Designing an antibody against a YCII-related domain-containing protein from Mucor

How does an antibody grip a surface that mixes negative charge with greasy side chains? This site on the YCII-related domain-containing protein from Mucor spans helices and strands, with carboxylates that need water or polar partners lying beside hydrophobic groups that prefer burial. The structures and binding effects described here all come from prediction, and none from measurement.

The target sequence is: MTDKHHFMVVLHDYTDSGALDRRLSVRDKHLQGALKAESEGNLLVGGAILDNHESSKMKGSVLLLAAKSIEEIDDMIIQDPYYKAKVWEKWEVYPIKW

The starting antibody Fv is: VH: QVQLQESGPGLVKPSETLSLTCTVSGGPILTAVTQLGWIRQPPGKGLEWIGSIDHKGSTNYNPSLKSRVTISVDTSKNQFSLKMNSMTAADTAVYYCARIRVTTYTYPDPRLSLYVEYWGQGTLVTVSS VL: QSALTQPPSVSGAPGQRVAISCTGSSANIGAGNDVHWYQQLPRTAPKLLIYGNSERASGVPDRFSGSQSGTSASLVITGLQPEDEADYFCQSIESSSYNLVFGTGTKVTVL

Predicted complex (target, then binder):
């Protein structure tokens, strides 16, 4: 049994005109990592944040994670294809109970 | 493993400019969760933060030094630098480059935590005529 | 700006407990900012010891512990060893500027 806690992470994409194209260009690599993290019990839920449900343009991500610390979450984020390709600009981490 | 190494002259004449470079290896030089900084320690004395630079290029300097300090980053060389003008004998110190970890907390209230995760070995700079 | 205040020295015999205080103000520790600690062995660079008030850096023995309350913080070393003889510095930030602020330093002597 690991000493992990649950967190909600809200990630915001860059807002320049190229950000969505960069997101789409690396989405498959990102999803491969997300599936791996899910299979290891580290990612509980993941989804895209949309501008609205009509146009459904992706502008961020929401993640429910199991991790030991905020620093561990920060390390995971900076290794993600979305961070490396300049899709994710900034994020907030909320400790949660569920 | 991330390592930092200072390089530059060990002797500087009074009124001249100190120029130091720090080479970062074993990881990315800057991310959204790190800053790069310079800290000095006069012989036998305590630590003084000189300044820092973040991943967006925003600088923050010790108010007592900021009029003569410039920190810059060359990401293509995995290096960052310190320039300090108008050196005097009071500036004789060991100069450390530093990688600073930034953690953002949102609960219960927003705040930042900044600490030096990795220190360079330090380089002695003597100001003497 | 203002340094965080530490006692200049503390001492203890091997196996004993020593505590190092770090006193700030409402502009730094008292504003809820974390306190971090560094160990500087003779003729070496400082090394991260404690971060986030109480979290031990990788490889730091559990005889080192940190705490924070009000405008002050404390580093406690239990089971003092000869290799613990070093200078110890606390560090926090100033809230409005995010300037790093170091403590004045404490020399720990093992008797």
């Amino acid at each position: 049994m690991t000493d992990k806690h649950h967190f909600m992470v809200v990630l915001h994409d860059y807002t320049d005109s190229g950000a969505l194209d960069r997101r789409l260009s690396v989405r498959d690599k990102h999803l491969q990592g997300a599936l791996k993290a899910e299979s290891e019990g580290n990612l509980l839920v993941g989804g895209a944040i949309l501008d609205n449900h009509e146009s459904s343009k992706m502008k961020g991500s929401v993640l429910l994670l199991a991790a030991k610390s905020i620093e561990e979450i920060d390390d995971m984020i900076i290794q993600d294809p979305y961070y490396k390709a300049k899709v994710w600009e900034k994020w907030e981490v909320y400790p949660i109970k569920w | 493993q991330v390592q930092l190494q200072e390089s530059g002259p060990g002797l500087v004449k009074p009124s001249e400019t100190l120029s130091l470079t720090c080479t970062v290896s074993g990881g990315p030089i800057l991310t959204a969760v790190t800053q790069l900084g310079w800290i000095r320690q006069p012989p036998g004395k305590g630590l003084e933060w000189i300044g820092s630079i973040d991943h967006k290029g925003s600088t923050n300097y010790n108010p007592s030094l900021k009029s003569r300090v410039t920190i810059s980053v060359d990401t293509s060389k995995n290096q960052f630098s310190l320039k300090m003008n108008s050196m005097t004998a009071a500036d004789t110190a060991v100069y450390y480059c530093a990688r600073i970890r930034v953690t953002t907390y949102t609960y219960p209230d927003p705040r930042l935590s900044l600490y030096v995760e990795y220190w360079g070995q330090g380089t002695l700079v003597t100001v003497s005529s | 700006q203002s340094a965080l205040t530490q006692p200049p020295s503390v001492s203890g015999a091997p196996g004993q407990r020593v505590a190092i205080s770090c006193t700030g103000s409402s502009a730094n520790i008292g504003a809820g900012n974390d306190v971090h600690w560094y160990q500087q062995l003779p003729r070496t660079a400082p090394k991260l010891l404690i971060y986030g008030n109480s979290e031990r850096a990788s490889g730091v023995p559990d005889r080192f512990s940190g705490s924070q309350s009000g405008t002050s913080a404390s580093l406690v070393i239990t089971g003092l060893q000869p290799e613990d003889e070093a200078d110890y510095f606390c560090q926090s930030i100033e809230s409005s500027s995010y300037n790093l602020v170091f403590g004045t330093g404490t020399k720990v002597t093992v008797l």

HC and LC mark the antibody's heavy and light chains, each numbered sequentially, and residues without either label belong to the target. In the starting model, the heavy chain's CDR-H1 loop lies against Asp74, Ile78, Tyr83 and Trp91, while CDR-H2 reaches Glu89. CDR-H3 runs from the helical residues Ile70, Glu71 and Asp75 to the strand from Glu92 to Pro95.

What does the first trial, HC Arg101Tyr in CDR-H3, do? Prediction: It greatly destabilizes the complex. The arginine lies against Glu71, hydrogen-bonds to its backbone and forms a salt bridge with Asp75, whereas the tyrosine variant yields no reliable binding pose. A neutral ring probably cannot replace a positive charge beside these acids.

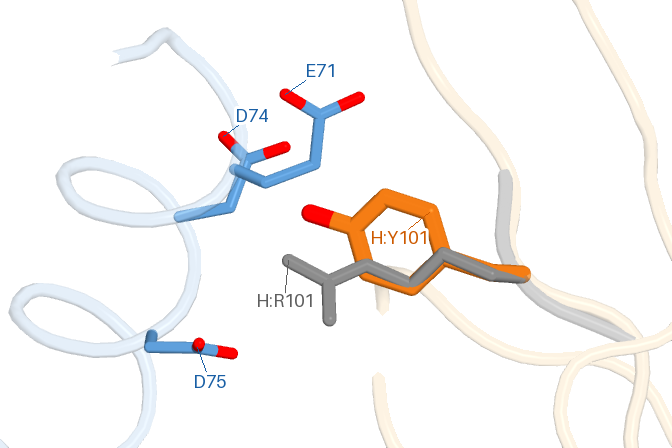
HC Arg101Tyr is overlaid on the earlier pose near Glu71, Asp74 and Asp75, with the old side chain gray, the new one orange and target residues blue. Throughout, dashed lines are the polar contacts of just the one model drawn; only those that persist from model to model count as bonds in the text.

What about HC Thr31Asn/Thr106Ser/Tyr107Thr, spanning CDR-H1 and CDR-H3? Prediction: The combination is beneficial and becomes the best design so far. HC Asn31 keeps the contact with Ile78 and adds Tyr83. HC Ser106 retains Tyr94 and the hydrogen bond to the Val93 backbone but lets go of Glu92, while HC position 107 shifts from Pro95 to Tyr94. Smaller side chains may suit the strand, though no single change can be credited.

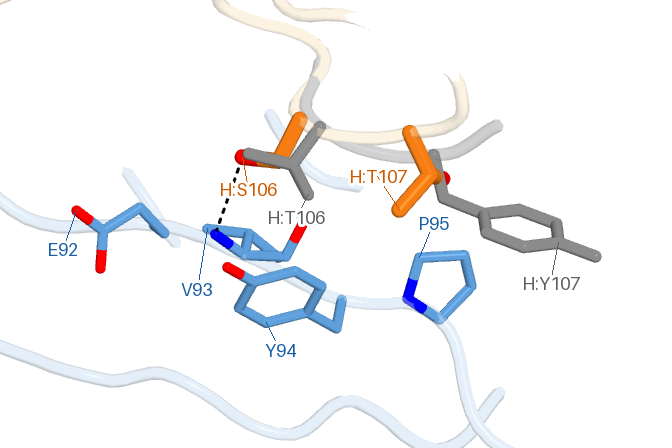
HC Thr106Ser/Tyr107Thr is shown with Glu92, Val93, Tyr94 and Pro95.

How does the framework change LC Tyr51Phe fare? Prediction: It is neutral and is not kept. Either ring only grazes Glu71, so the hydroxyl appears to contribute little.

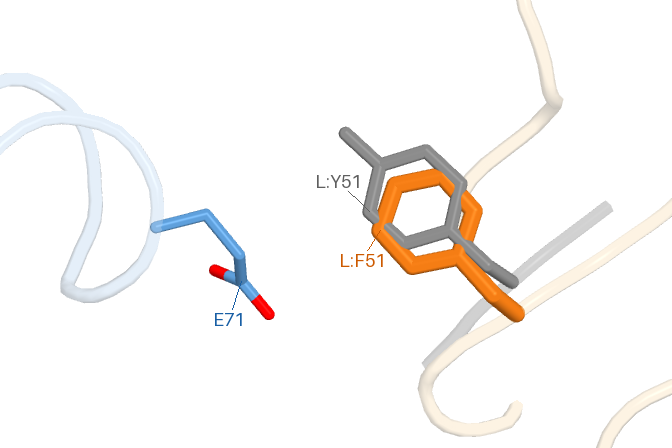
LC Tyr51Phe is shown with Glu71.

What follows from HC Tyr105Leu in CDR-H3? Prediction: Binding is severely impaired. The tyrosine rests on Ile70, and with leucine the model finds no dependable pose. Hydrophobicity alone seems insufficient, perhaps because a broad, flat ring covers Ile70 better than a branched chain.

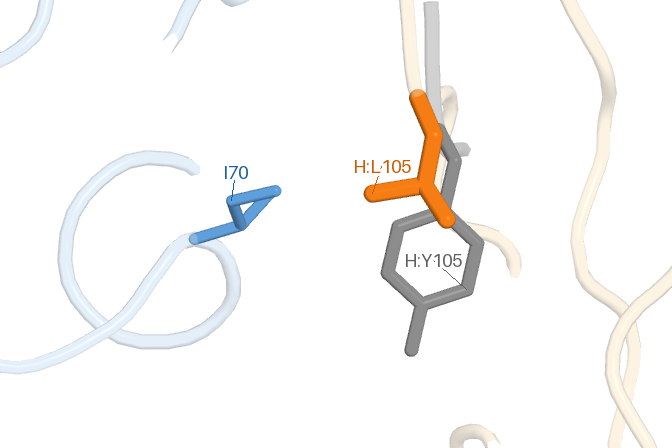
HC Tyr105Leu is shown with Ile70.

And HC Thr103Met, in the same loop? Prediction: It is strongly deleterious. Threonine nestles against Ile70 and Glu71 and hydrogen-bonds to the glutamate, while the methionine variant cannot be placed with confidence. Methionine is longer and has no hydroxyl, so both crowding and the missing bond are plausible causes.

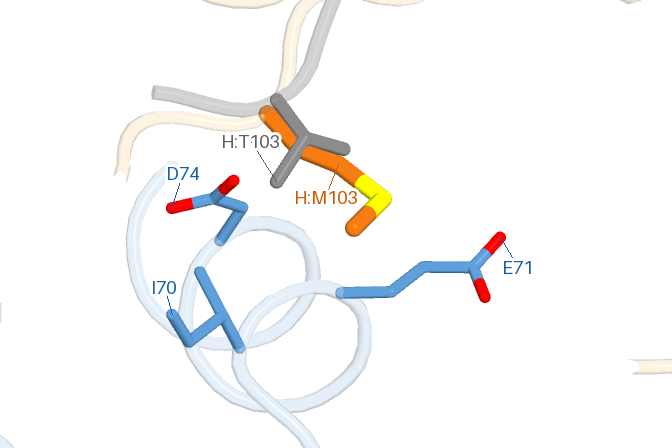
HC Thr103Met is shown with Ile70, Glu71 and Asp74.

What happens with HC Tyr115Arg, late in CDR-H3? Prediction: It stabilizes the complex and is carried forward. The tyrosine only brushes Glu71, whereas arginine forms a salt bridge with it. The gain likely comes from giving an acidic helix another positive partner where the old residue does little.

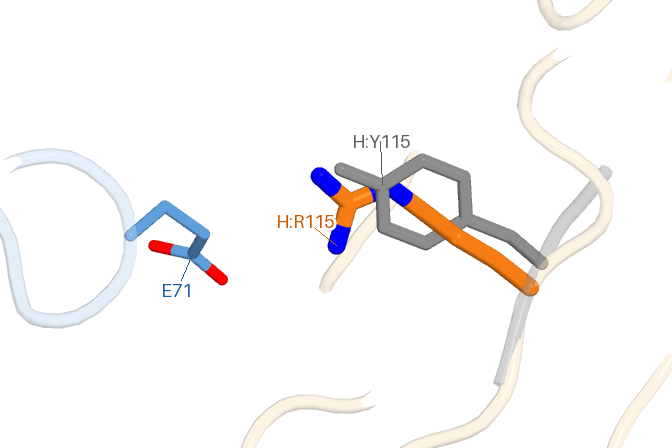
HC Tyr115Arg is shown with Glu71.

What does HC Lys56Asn/Thr103Phe/Tyr105Met do across CDR-H2 and CDR-H3? Prediction: It sharply impairs binding. The original residues supply a salt bridge to Glu89, a hydrogen bond to Glu71 and cover for Ile70, and the variant has no trustworthy pose. Blame cannot be divided, although the result agrees with the earlier trials at HC positions 103 and 105.

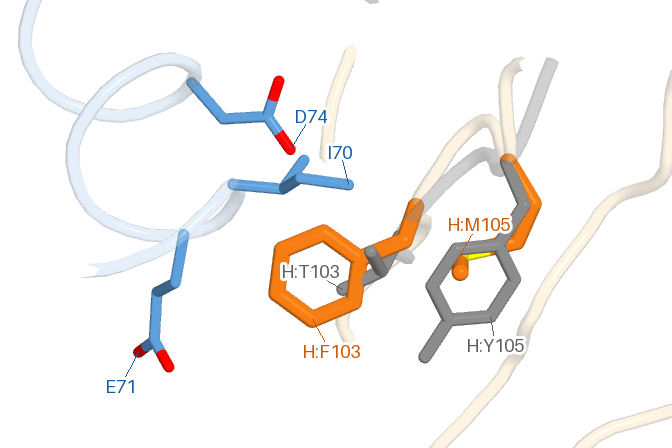
HC Thr103Phe/Tyr105Met is shown with Ile70, Glu71 and Asp74.

How does HC Ile29Leu in CDR-H1 compare? Prediction: Binding is essentially unchanged, and isoleucine stays. Neither isomer touches the target consistently, so moving the branch point probably matters little.

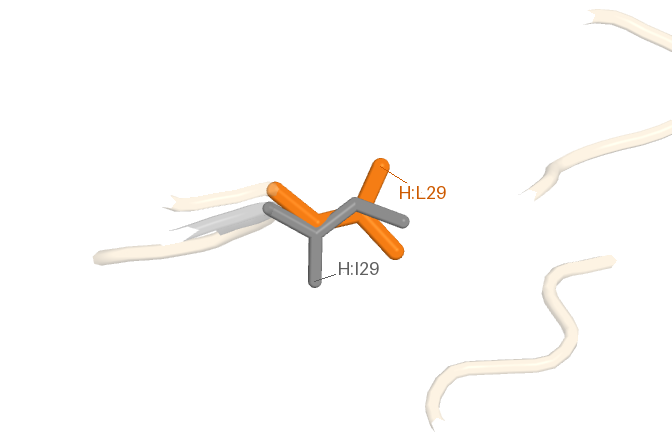
HC Ile29Leu is shown with no target residue close enough to draw.

And HC Leu112Ile in CDR-H3? Prediction: It is neutral, so leucine remains. This position also lacks a lasting target contact before or after, and the loop appears to accept either shape.

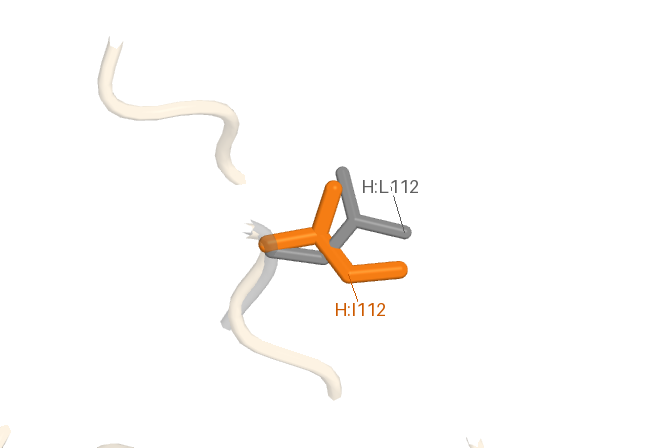
HC Leu112Ile is shown with no target residue near enough to draw.

What comes of HC Asp109Pro, also in CDR-H3? Prediction: It improves binding and joins the best design so far. Neither residue steadily contacts the target, but nearby HC Ser106 gains contact with Glu92 while HC Thr107 loosens from Tyr94. Those shifts do not clearly explain the gain. Proline may stiffen the loop in a useful shape, or removing a negative charge may ease the approach to an acidic surface.

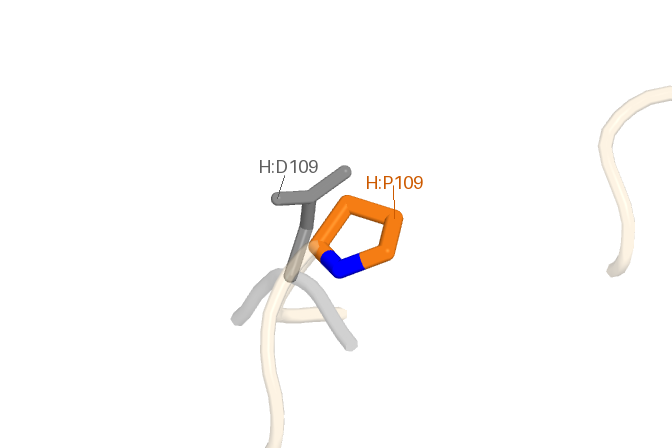
HC Asp109Pro is shown with no target residue within drawing range.

How does HC Ser106Arg fare at the strand? Prediction: It destabilizes the complex severely. Arginine keeps the contacts with Glu92 and Tyr94, but the hydrogen bond moves from the backbone of Val93 to that of Trp91. The long side chain probably fits poorly where serine sits close to the strand, even with a glutamate nearby.

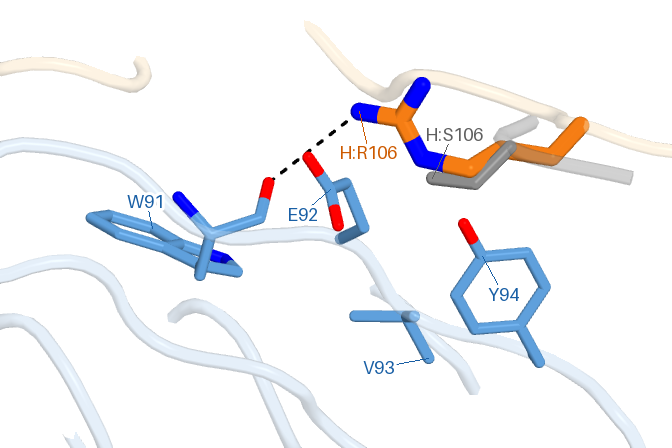
HC Ser106Arg is shown with Trp91, Glu92, Val93 and Tyr94.

What is the effect of HC Val33Leu/Arg101Ile together with LC Tyr51Val? Prediction: The set is highly deleterious. Beforehand, HC Val33 fits against Asp74, Ile78 and Trp91, HC Arg101 engages Glu71 and Asp75, and LC Tyr51 skims Glu71. Afterward, no convincing pose emerges. Losing the arginine is a likely contributor, given the first trial, but the other changes may share responsibility.

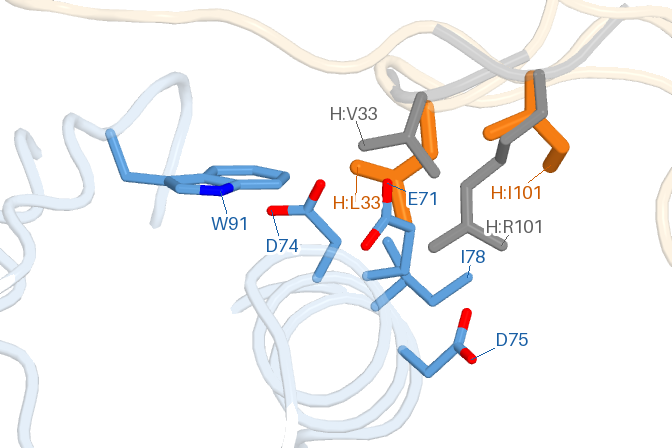
HC Val33Leu/Arg101Ile is overlaid on the earlier pose beside Glu71, Asp74, Asp75, Ile78 and Trp91.

What about HC Val33Tyr alone, in CDR-H1? Prediction: It greatly impairs binding. Tyrosine still meets Asp74 and Ile78 and even adds a hydrogen bond to Asp75, but it loses Trp91. A compact hydrophobic fit against the tryptophan seems to be worth more than the new polar bond.

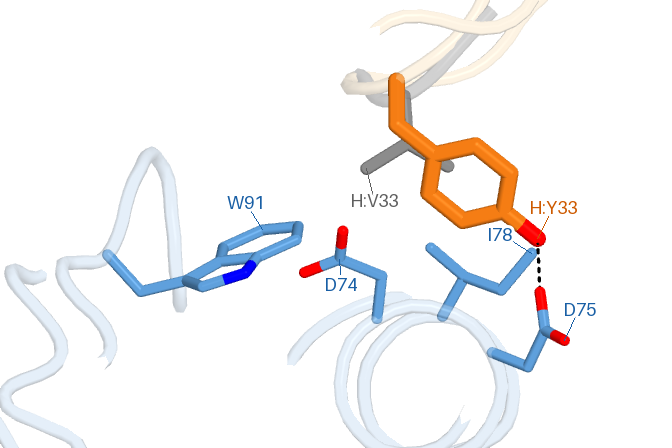
HC Val33Tyr is shown with Asp74, Asp75, Ile78 and Trp91.

Where does HC Asn31Gly/Arg101Lys/Ser106Thr lead? Prediction: The complex is strongly destabilized. The outgoing residues contact Ile78 and Tyr83, the acidic helix and the strand, respectively, and the variant's pose is uncertain. Glycine removes a side chain, and lysine keeps the charge without arginine's broad hydrogen-bonding group. Either could matter, while threonine at HC position 106 is compatible with the starting pose. None is isolated here.

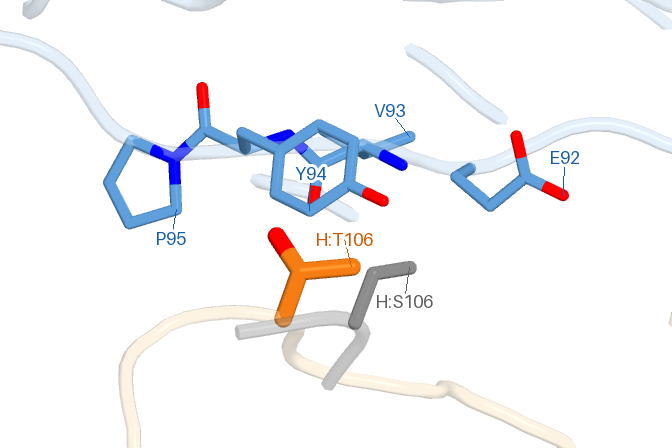
HC Ser106Thr is overlaid on the earlier pose beside Glu92, Val93, Tyr94 and Pro95.

What does HC Thr107Phe do in CDR-H3? Prediction: It is deleterious. Threonine now touches Tyr94 and Pro95 only lightly, whereas phenylalanine settles against Pro95, as the starting tyrosine does. The added contact does not explain the loss, though a bulky ring may disturb how the loop sits.

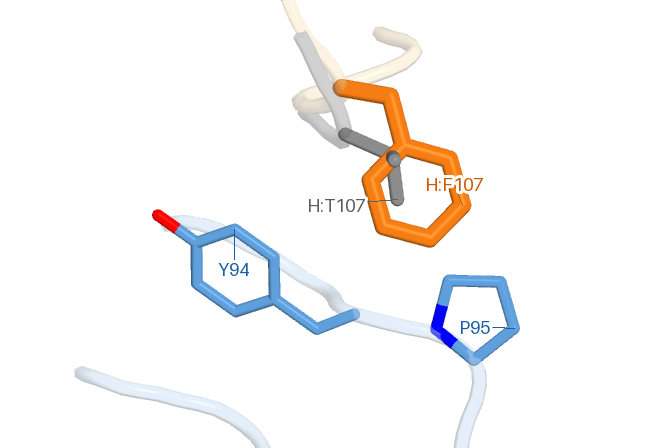
HC Thr107Phe is shown with Tyr94 and Pro95.

How does HC Ser106Asn compare? Prediction: It impairs binding. Asparagine preserves the contacts with Glu92 and Tyr94 and the hydrogen bond to the Val93 backbone, so the contacts offer no explanation. Together with the larger penalty for arginine, the result suggests that space here is limited.

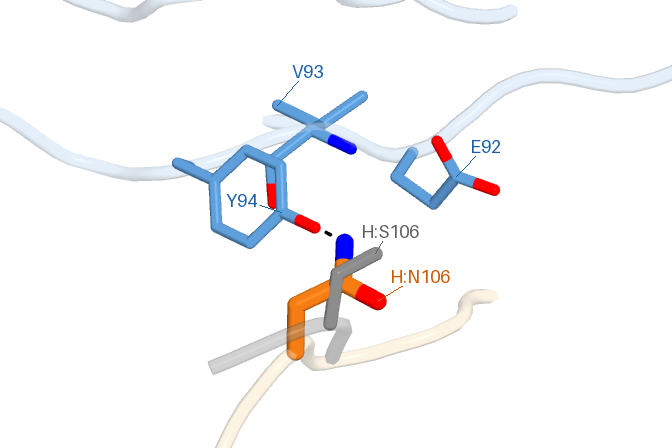
HC Ser106Asn is shown with Glu92, Val93 and Tyr94.

The best design overall carries HC Thr31Asn/Thr106Ser/Tyr107Thr/Asp109Pro/Tyr115Arg. It has a confidently modelled interface and is predicted to bind far better than the starting antibody.

Its sequence is: VH: QVQLQESGPGLVKPSETLSLTCTVSGGPILNAVTQLGWIRQPPGKGLEWIGSIDHKGSTNYNPSLKSRVTISVDTSKNQFSLKMNSMTAADTAVYYCARIRVTTYSTPPPRLSLRVEYWGQGTLVTVSS VL: QSALTQPPSVSGAPGQRVAISCTGSSANIGAGNDVHWYQQLPRTAPKLLIYGNSERASGVPDRFSGSQSGTSASLVITGLQPEDEADYFCQSIESSSYNLVFGTGTKVTVL

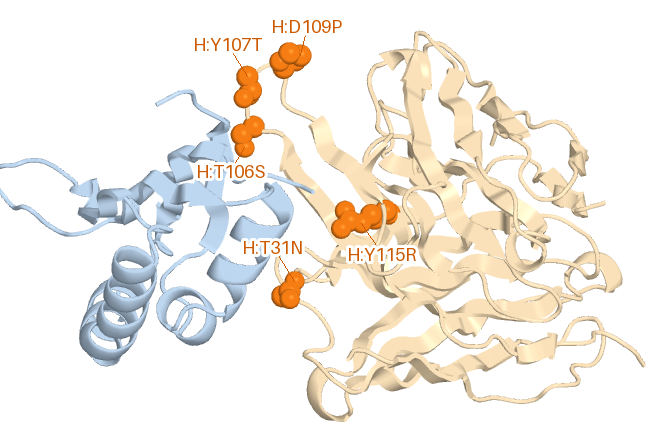
The whole final complex is shown with the target pale blue, the antibody pale orange and side chains that differ from the start as orange spheres.

What, then, does this target want? At the acidic helix, the predictions favor arginines at HC positions 101 and 115, paired with Asp75 and Glu71, and a small hydrogen-bonding threonine at HC position 103. They favor tyrosine at HC position 105 over Ile70, and compact HC Ala32 and HC Val33 against the patch formed by Ile78, Tyr83 and Trp91. HC Asn31 borders that patch, although its own benefit is never isolated. The salt bridge from HC Lys56 to Glu89 is not among the final contacts, so its importance remains uncertain.

Along the strand, the predictions favor serine at HC position 106, bonded to the Val93 backbone, with threonine at HC position 107 and proline at HC position 109 away from the interface. They argue against replacing HC Arg101 or HC Tyr105, and against adding bulk at HC positions 33, 103, 106 and 107. A new hydrogen bond, ring contact or positive charge is not enough by itself, and is expected to help only where the side chain fits without displacing the interactions already there.